# Designing a Nanobody Against a Bacterial CULT Domain

Our target is a CULT domain-containing protein from Bacteria, and the sequence shown may be one domain of it. CULT domains are best known from cereblon, the human protein that binds thalidomide.

Target sequence: MLIAPNLSLAFLRPQHKKYSNEKLQSFIDVESKEKEAGSEDFILCRQCLQIVTNKAERIEVEGSHCHTFANPHGIIYDIGCFRSAAGCGHVGSYSYEFAWFKGFSWRIAVCKLCLTHLGWLFDSQSNKSFYGLILNRIIDSA

The site combines strand residues Phe42, Leu44, Ile139 and Asp140 with loop residues Ser39, Glu40, Arg46, Cys48, Leu49, Gln50, Ile51, Leu113, Ser141 and Ala142. It offers greasy side chains, an acid at Glu40 and another at Asp140, and exposed backbone that can hydrogen-bond.

The binder is a nanobody, numbered sequentially along the chain shown.

Starting binder: QVQLVESGGGLVQAEGSLRLSCLVSGDVPSRNIMGWYRQAPGKQREFVARIMVGGELNYADSVRGRFTISKDNSKKTLYLQMGSLQPEDTAVYYCRLITGEIYWGQGTQVTVSS

Structure prediction before any mutation:
Amino acid sequence: MLIAPNLSLAFLRPQHKKYSNEKLQSFIDVESKEKEAGSEDFILCRQCLQIVTNKAERIEVEGSHCHTFANPHGIIYDIGCFRSAAGCGHVGSYSYEFAWFKGFSWRIAVCKLCLTHLGWLFDSQSNKSFYGLILNRIIDSA
Amino acid sequence: QVQLVESGGGLVQAEGSLRLSCLVSGDVPSRNIMGWYRQAPGKQREFVARIMVGGELNYADSVRGRFTISKDNSKKTLYLQMGSLQPEDTAVYYCRLITGEIYWGQGTQVTVSS
């Protein structure tokens, strides 16, 4: 007997639920331990499959994980916010020009392996930082 | 165009063994990620095991120590050796390939009787 699966949409959604600051800290401590044991939720560079970050690093900034912005040339980016992205390298100096997030400077973030532009590292004077990763340039491997 | 075809499913008694195969056809880049997922009736599809680009093996906690994932590049085949099977392992098992896109097979049924 074969049972056809009903697979379609529930686990492929790119967006995440909101997380409070306390939940973000809990994710850092707890998931660092549990990630080493069951790290199945990688976020990958779409171009080369380098591990960029993981699902547990998703955060909300200004009330949302997902944001849509245009750069000065009118290119539209849909980004997701992440606490960290160890698979990224950085290019150039920090800039405050065209600041999408008030109080944050930004640097270009690229895949460490293939150098594809994956997004930006945002950094503030209060020692808060996060990554905005371009959602159509990464893959959720879960 | 890439296609994945699973085989090797069937009915097996508890504590038994099965080996699943996933034959990959088409032109597949050497950098890829292959894995197995499963879906039991009324449940969401869940991760079972995968082989990462560098060869690192990942297993779900529920199968670690009982299941072994492997591949044979010359045969373009991914395997899942399943041992110490329990009724809770009953599911449709799916092969998945990531290359820049995500590809899924049609699945093969595994049923473990008590």

In the starting model, three binder arginines reach target backbone: Arg31 in CDR1 at Cys48, Arg50 in CDR2 at Ser39, Glu40 and Ser141, and Arg96 in CDR3 at Ser141 and Ala142. Greasy contacts sit among them. Ile33 and Val53 lie against Leu49, Met52 against Phe42 and Ile51, and Ile98 and Ile102 against Ile139.

Structures and outcomes here are computed, not measured: each verdict reflects how a structure prediction model rates that variant's interface. Each candidate is compared with the template, the best design so far.

## 1. Arg50→Lys

We begin in CDR2 with Arg50→Lys. In the template, Arg50 hydrogen-bonds to the backbone of Ser39, Glu40 and Ser141, and rests against Glu40.

The candidate is expected to be a weaker binder, so the template stays as it is. Lys50 keeps its place beside Glu40 and the bond to that residue's backbone, and it hydrogen-bonds to Ser141, but the backbone bonds to Ser39 and Ser141 are gone. The binder also shifts in its pose. Lysine keeps the positive charge but has fewer hydrogen-bonding groups than arginine, which probably accounts for the loss.

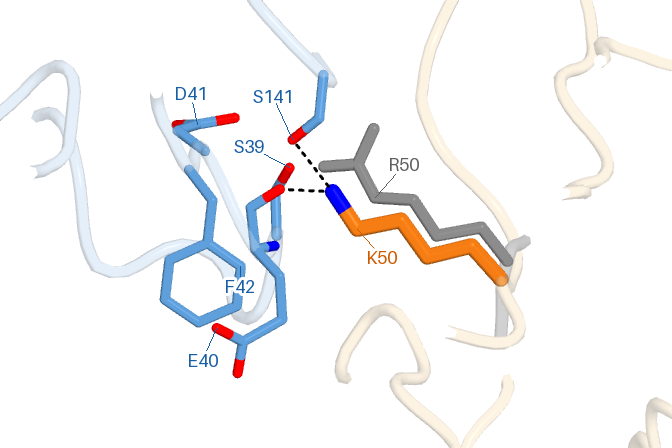
Arg50→Lys beside target residues Ser39, Glu40 and Ser141, with the old side chain in gray, the new one in orange and the target's residues in blue. In every panel, a dashed line is a polar contact in that particular model; some don't hold up in repeat predictions, and the text doesn't count them.

## 2. Arg50→Pro

The same arginine, with the same three backbone partners, now changes to proline: Arg50→Pro.

This candidate is strongly disfavored by the calculation, and the template is kept. The model does not place the variant reliably, so there are no new contacts to read. Proline has neither a charge nor a side-chain hydrogen-bonding group, so it plausibly cannot replace what arginine does here.

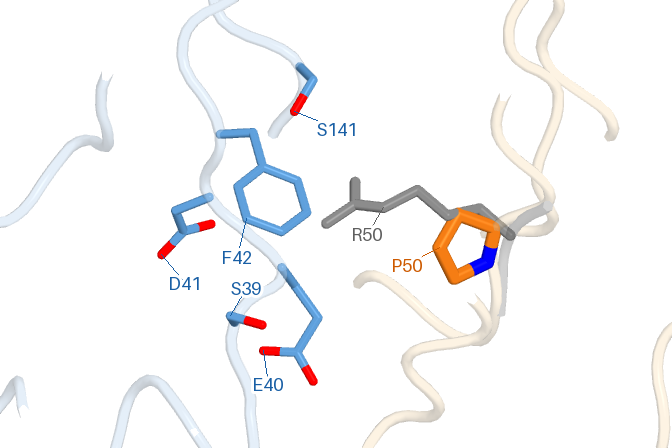
Arg50→Pro laid onto the earlier design's pose, near target residues Ser39, Glu40 and Ser141.

## 3. Arg50→His

Next is Arg50→His, again replacing the residue that bonds to the backbone of Ser39, Glu40 and Ser141. Histidine is polar and can hydrogen-bond, but it is shorter than arginine and mostly uncharged at neutral pH.

The predicted effect is negative, and large. The template is unchanged. Once more the model gives no trustworthy placement, so the contacts cannot explain the result. The shorter reach and weaker charge are a reasonable guess.

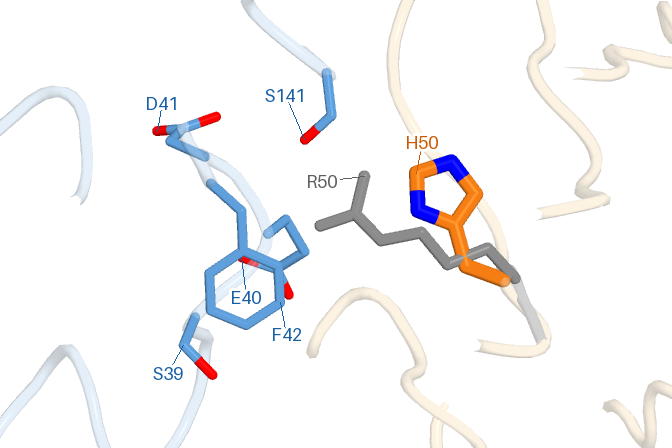
Arg50→His laid onto the earlier design's pose, near target residues Ser39, Glu40 and Ser141.

## 4. Val53→Pro with Asn58→Arg

Two CDR2 changes arrive together: Val53→Pro and Asn58→Arg. Val53 lies against Leu49 on the target, while Asn58 makes only slight contact with Ser39 and Phe42.

This candidate is expected to be a stronger binder, and both changes carry forward into the template. Pro53 still covers Leu49. Arg58 lies against Glu40 and Phe42 and forms a salt bridge with Glu40. The pose shifts too: the binder's Arg50 now has its own salt bridge with Glu40, and Ile98 reaches Leu44. Added positive charge near an acid is the likely benefit, though the pair was never separated, so neither change can claim the gain alone.

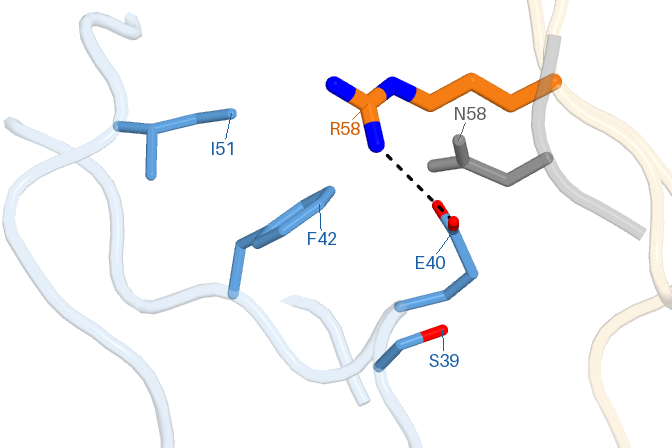
Asn58→Arg beside target residues Glu40 and Phe42.

## 5. Arg31→Ile

We move to CDR1 for Arg31→Ile. Arg31 hydrogen-bonds to the backbone of Cys48.

The calculation disfavors this one, and the template stands. Ile31 settles against Leu49, a sensible greasy contact, but it cannot make the hydrogen bond to Cys48. It seems the new packing does not make up for the lost polar contact.

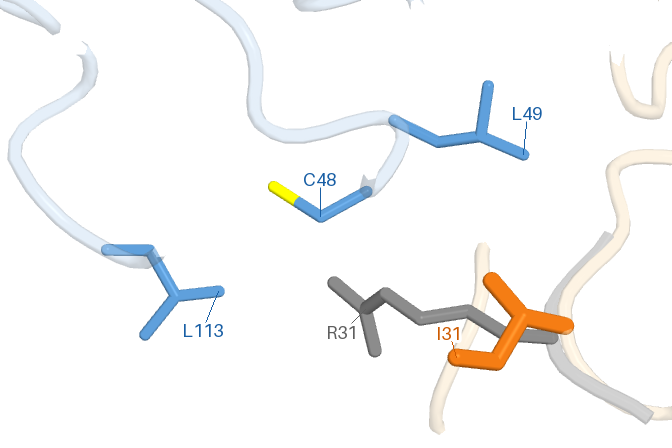
Arg31→Ile beside target residues Cys48 and Leu49.

## 6. Arg31→Ile with Ile98→Met

Arg31→Ile returns, now joined by Ile98→Met in CDR3. Arg31 holds the backbone of Cys48, while Ile98 touches Leu44, Ile139 and Ser141.

The candidate is predicted to be a much weaker binder, and neither change is kept. Ile31 again sits on Leu49 and loses the bond to Cys48. Met98 touches Leu49, Ile139 and Ser141 but gives up Leu44, and the binder's Ile33 loses Leu44 as well. Arg31→Ile was already unfavorable alone, so part of the drop probably comes from there. What methionine contributes cannot be told from this pair.

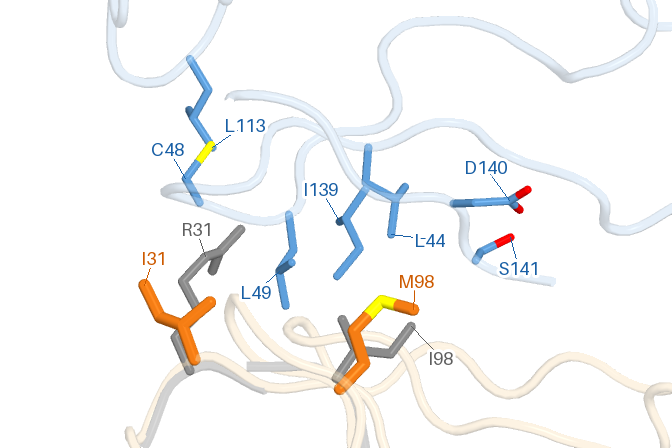
Arg31→Ile and Ile98→Met beside target residues Cys48, Leu49, Ile139 and Ser141.

## 7. Gly100→Tyr

Further along CDR3 comes Gly100→Tyr. Gly100 has no side chain to offer, but its backbone hydrogen-bonds to Arg46 on the target.

The calculation sees essentially no difference, and the template is not replaced. Tyr100 keeps the backbone bond and adds side-chain contact with Arg46, while the binder's Ile98 loses its touch on Leu44. One contact gained and one lost may roughly cancel.

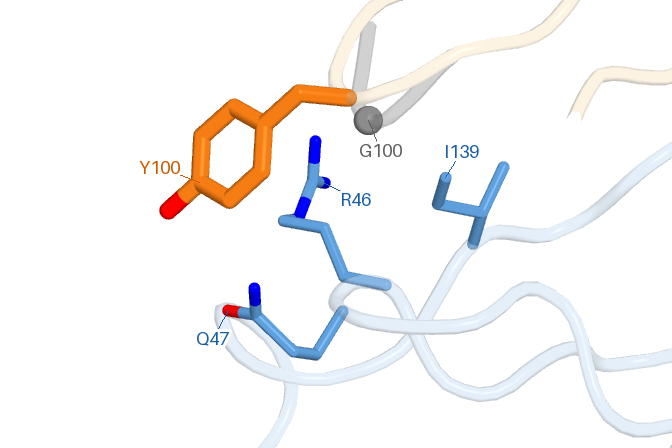
Gly100→Tyr beside target residue Arg46.

## 8. Ile102→Lys

Now Ile102→Lys, at the far end of CDR3. Ile102 packs against Ile139, next door to the acidic Asp140.

The predicted effect is positive, and Lys102 joins the template. Its side chain still lies along Ile139 and also contacts Asp140, forming a salt bridge there and hydrogen bonds to the backbone of Asp140 and Ala142. There are costs: Arg96 loses its bond to the backbone of Ser141, and Ile98 loses Leu44. A positive charge meeting Asp140 is the probable reason the balance is favorable.

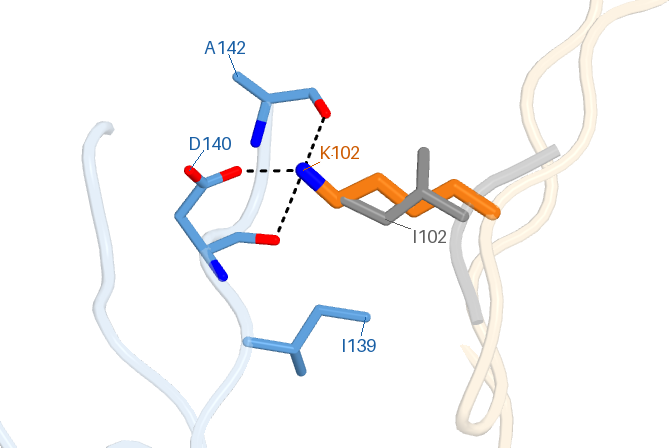
Ile102→Lys beside target residues Ile139, Asp140 and Ala142.

## 9. Ile98→Met

Ile98→Met is back, this time alone and with Lys102 in place. In this template Ile98 touches only Ser141.

The candidate is favored by the calculation, and Met98 is carried forward. It reaches Leu49 and Ile139 as well as Ser141, and Arg96 regains its bond to the backbone of Ser141. Lys102 loses its packing on Asp140 but keeps the salt bridge. Methionine's longer, flexible side chain likely suits this greasy patch.

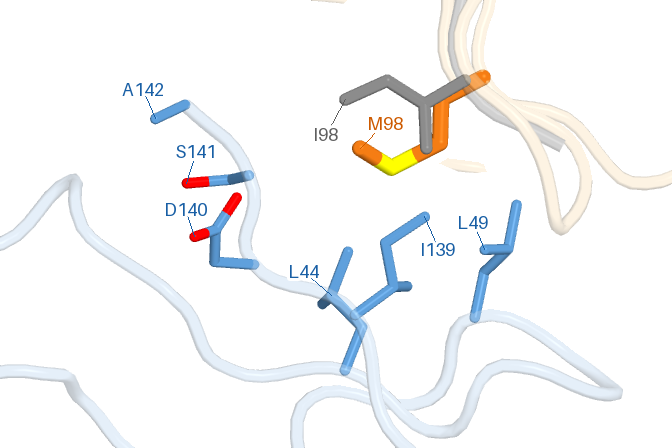
Ile98→Met beside target residues Leu49, Ile139 and Ser141.

## 10. Ile33→Gly with Arg50→Gln

This candidate pairs Ile33→Gly in CDR1 with Arg50→Gln in CDR2. Ile33 packs on Leu49. Arg50 now holds Glu40 through both a salt bridge and a hydrogen bond to its backbone.

It is expected to be a far weaker binder, and the template holds. Gly33 hardly contacts Leu49, and Gln50 has only a faint touch on Ser141. Met98 also comes away from Leu49, although Arg31 gains a bond to that residue's backbone and Met52 gains contact with Ser141. Losing both greasy surface and positive charge fits the result, but the two losses cannot be weighed separately.

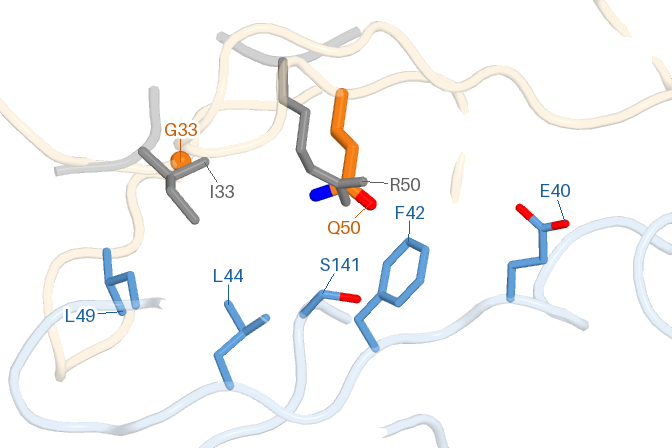
Ile33→Gly and Arg50→Gln beside target residues Glu40, Leu49 and Ser141.

## 11. Met98→Tyr

Position 98 changes again, with Met98→Tyr. Met98 spans Leu49, Ile139 and Ser141.

The calculation disfavors this candidate heavily, so methionine remains. Tyr98 hydrogen-bonds to the backbone of Ser141 and touches Ser141 and Ala142, but Leu49 and Ile139 are left uncovered. Elsewhere, Arg96 loses its bond to Ser141 and Tyr37 leaves Ala142, while Glu101 gains a salt bridge with Arg46. A bulky, rigid ring appears to be a poor substitute for methionine here.

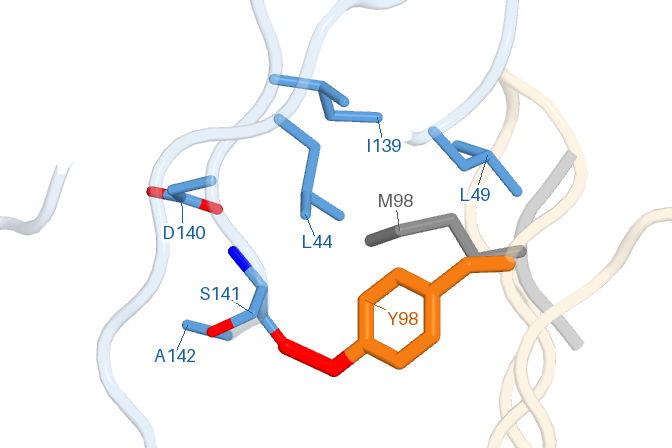
Met98→Tyr beside target residues Leu49, Ile139, Ser141 and Ala142.

## 12. Thr99→Tyr

Its neighbor is next: Thr99→Tyr. Thr99 only grazes Arg46 and Leu49.

This looks like a weaker binder by prediction, and the template is unchanged. Tyr99 gains little, with just a marginal touch on Leu49. The adjacent Met98, meanwhile, loses its packing on both Leu49 and Ser141. The larger side chain may disturb its neighbor without earning contacts of its own.

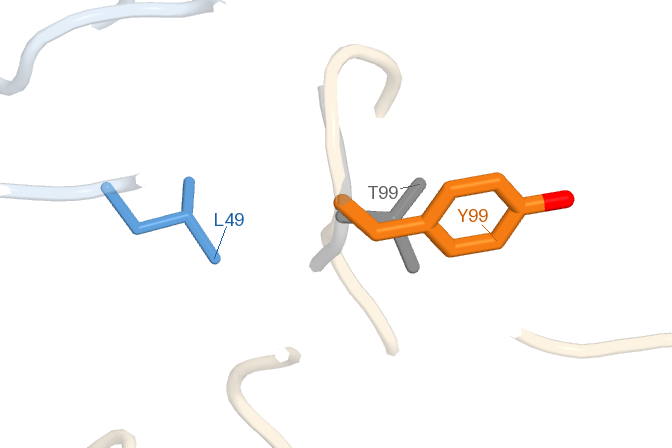
Thr99→Tyr beside target residue Leu49.

## 13. Lys102→Val

Lys102→Val puts a greasy residue back at position 102. Lys102 packs on Ile139, bridges to Asp140, and hydrogen-bonds to the backbone of Asp140 and Ala142.

The predicted effect is strongly negative, and lysine stays. Val102 scarcely meets Ile139 and makes none of the polar contacts. Tyr37 also loses Ala142. Valine is short and uncharged, so it likely leaves Asp140 unanswered.

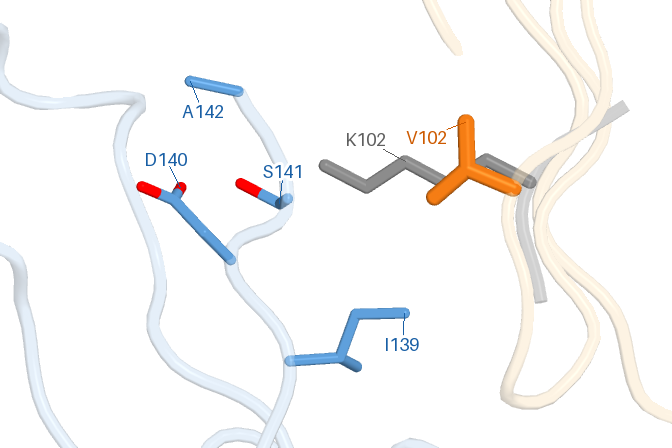
Lys102→Val beside target residues Ile139, Asp140 and Ala142.

## 14. Arg50→Tyr

We return to CDR2 for Arg50→Tyr, which replaces the arginine paired with Glu40.

A much weaker binder is expected, and the template remains. Tyr50 lies against Phe42, a plausible aromatic contact, and Phe47 picks up Ser39. But the salt bridge from position 50 is lost, and so are Arg58's salt bridge and packing at Glu40. Aromatic contact apparently does not compensate for the missing charge.

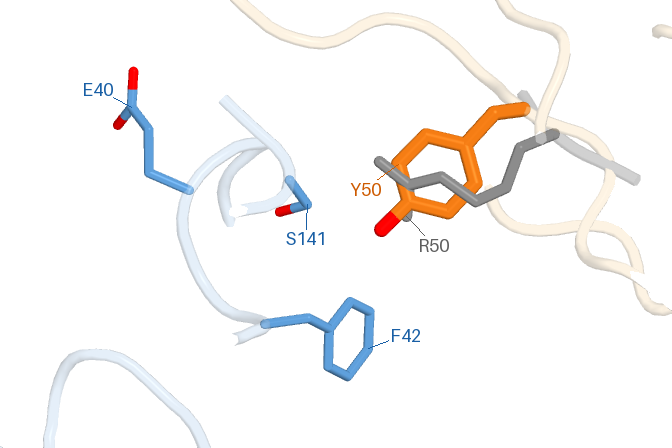
Arg50→Tyr beside target residues Glu40 and Phe42.

## 15. Arg50→Ser with Arg96→Leu

Two arginines change at once: Arg50→Ser and Arg96→Leu. Arg50 holds Glu40, and Arg96 hydrogen-bonds to the backbone of Ser141 and Ala142.

The calculation comes down hard against this candidate, and neither change is kept. The variant has no dependable placement, so contacts offer no explanation. Removing two positive, hydrogen-bonding side chains is a likely cause, with the shares unknown.

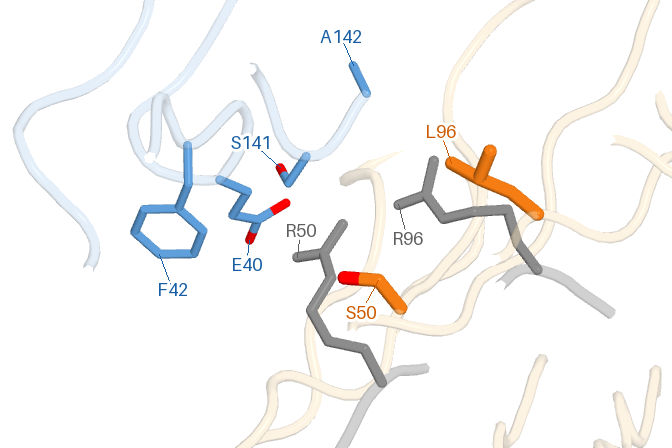
Arg50→Ser and Arg96→Leu beside target residues Glu40, Ser141 and Ala142.

## 16. Met52→Phe with Gly100→Ala

The last candidate combines Met52→Phe in CDR2 with Gly100→Ala in CDR3. Met52 packs on Phe42 and Ile51, and the backbone of Gly100 bonds to Arg46.

It is predicted to bind far more weakly, and the template stands. Curiously, both positions keep their listed contacts. The losses lie elsewhere: Arg50's salt bridge with Glu40, Met98's packing on Leu49 and Tyr37's on Ala142, against a new hydrogen bond from Arg50 to Ser141. Small shifts from the altered side-chain sizes are possible, but the contacts do not say which change matters.

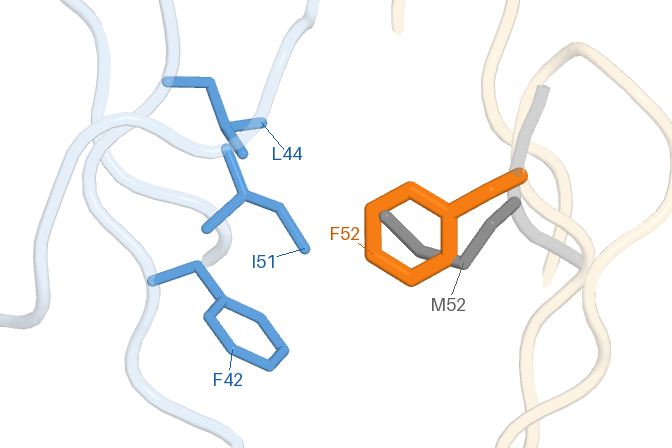
Met52→Phe beside target residues Phe42 and Ile51.

## The final design

The best design overall is the template after Ile98→Met. It carries Val53→Pro, Asn58→Arg, Ile102→Lys and Ile98→Met, and is predicted to be a far stronger binder than the start, with moderate confidence in the modelled interface.

Final binder: QVQLVESGGGLVQAEGSLRLSCLVSGDVPSRNIMGWYRQAPGKQREFVARIMPGGELRYADSVRGRFTISKDNSKKTLYLQMGSLQPEDTAVYYCRLMTGEKYWGQGTQVTVSS

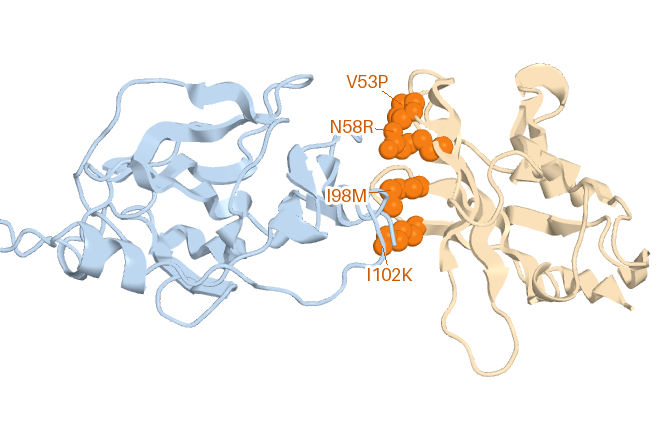
The whole final complex, with the target in pale blue, the binder in pale orange, and the side chains that differ from the start as orange spheres.

## What this target wants from a binder

The predictions favor positive charge at the target's two acids. At Glu40, that means arginine at position 50: lysine is the mildest loss, and every uncharged or weakly charged replacement fares far worse, though glutamine and serine were tried only alongside other changes. Arg58 appears to help at the same acid, but it arrived with Pro53. At Asp140, lysine at position 102 is preferred over both isoleucine and valine.

Between these charges, the greasy patch of Leu49 and Ile139 favors a flexible, unbranched side chain at position 98. Methionine beats isoleucine in the later template, and tyrosine does poorly. Position 31 favors arginine, which reaches the backbone of Cys48, over isoleucine. Keeping Ile33 on Leu49, Met52 on Phe42 and Ile51, and Arg96 on the Ser141 and Ala142 backbone looks prudent, but these were tested only in combinations.

What to avoid, then, is trading a charged contact for a greasy or aromatic one, or adding bulk beside Met98, as at position 99. Position 100 tolerates tyrosine without visible gain. All of this is what the model prefers; whether any of these designs really binds is still unknown.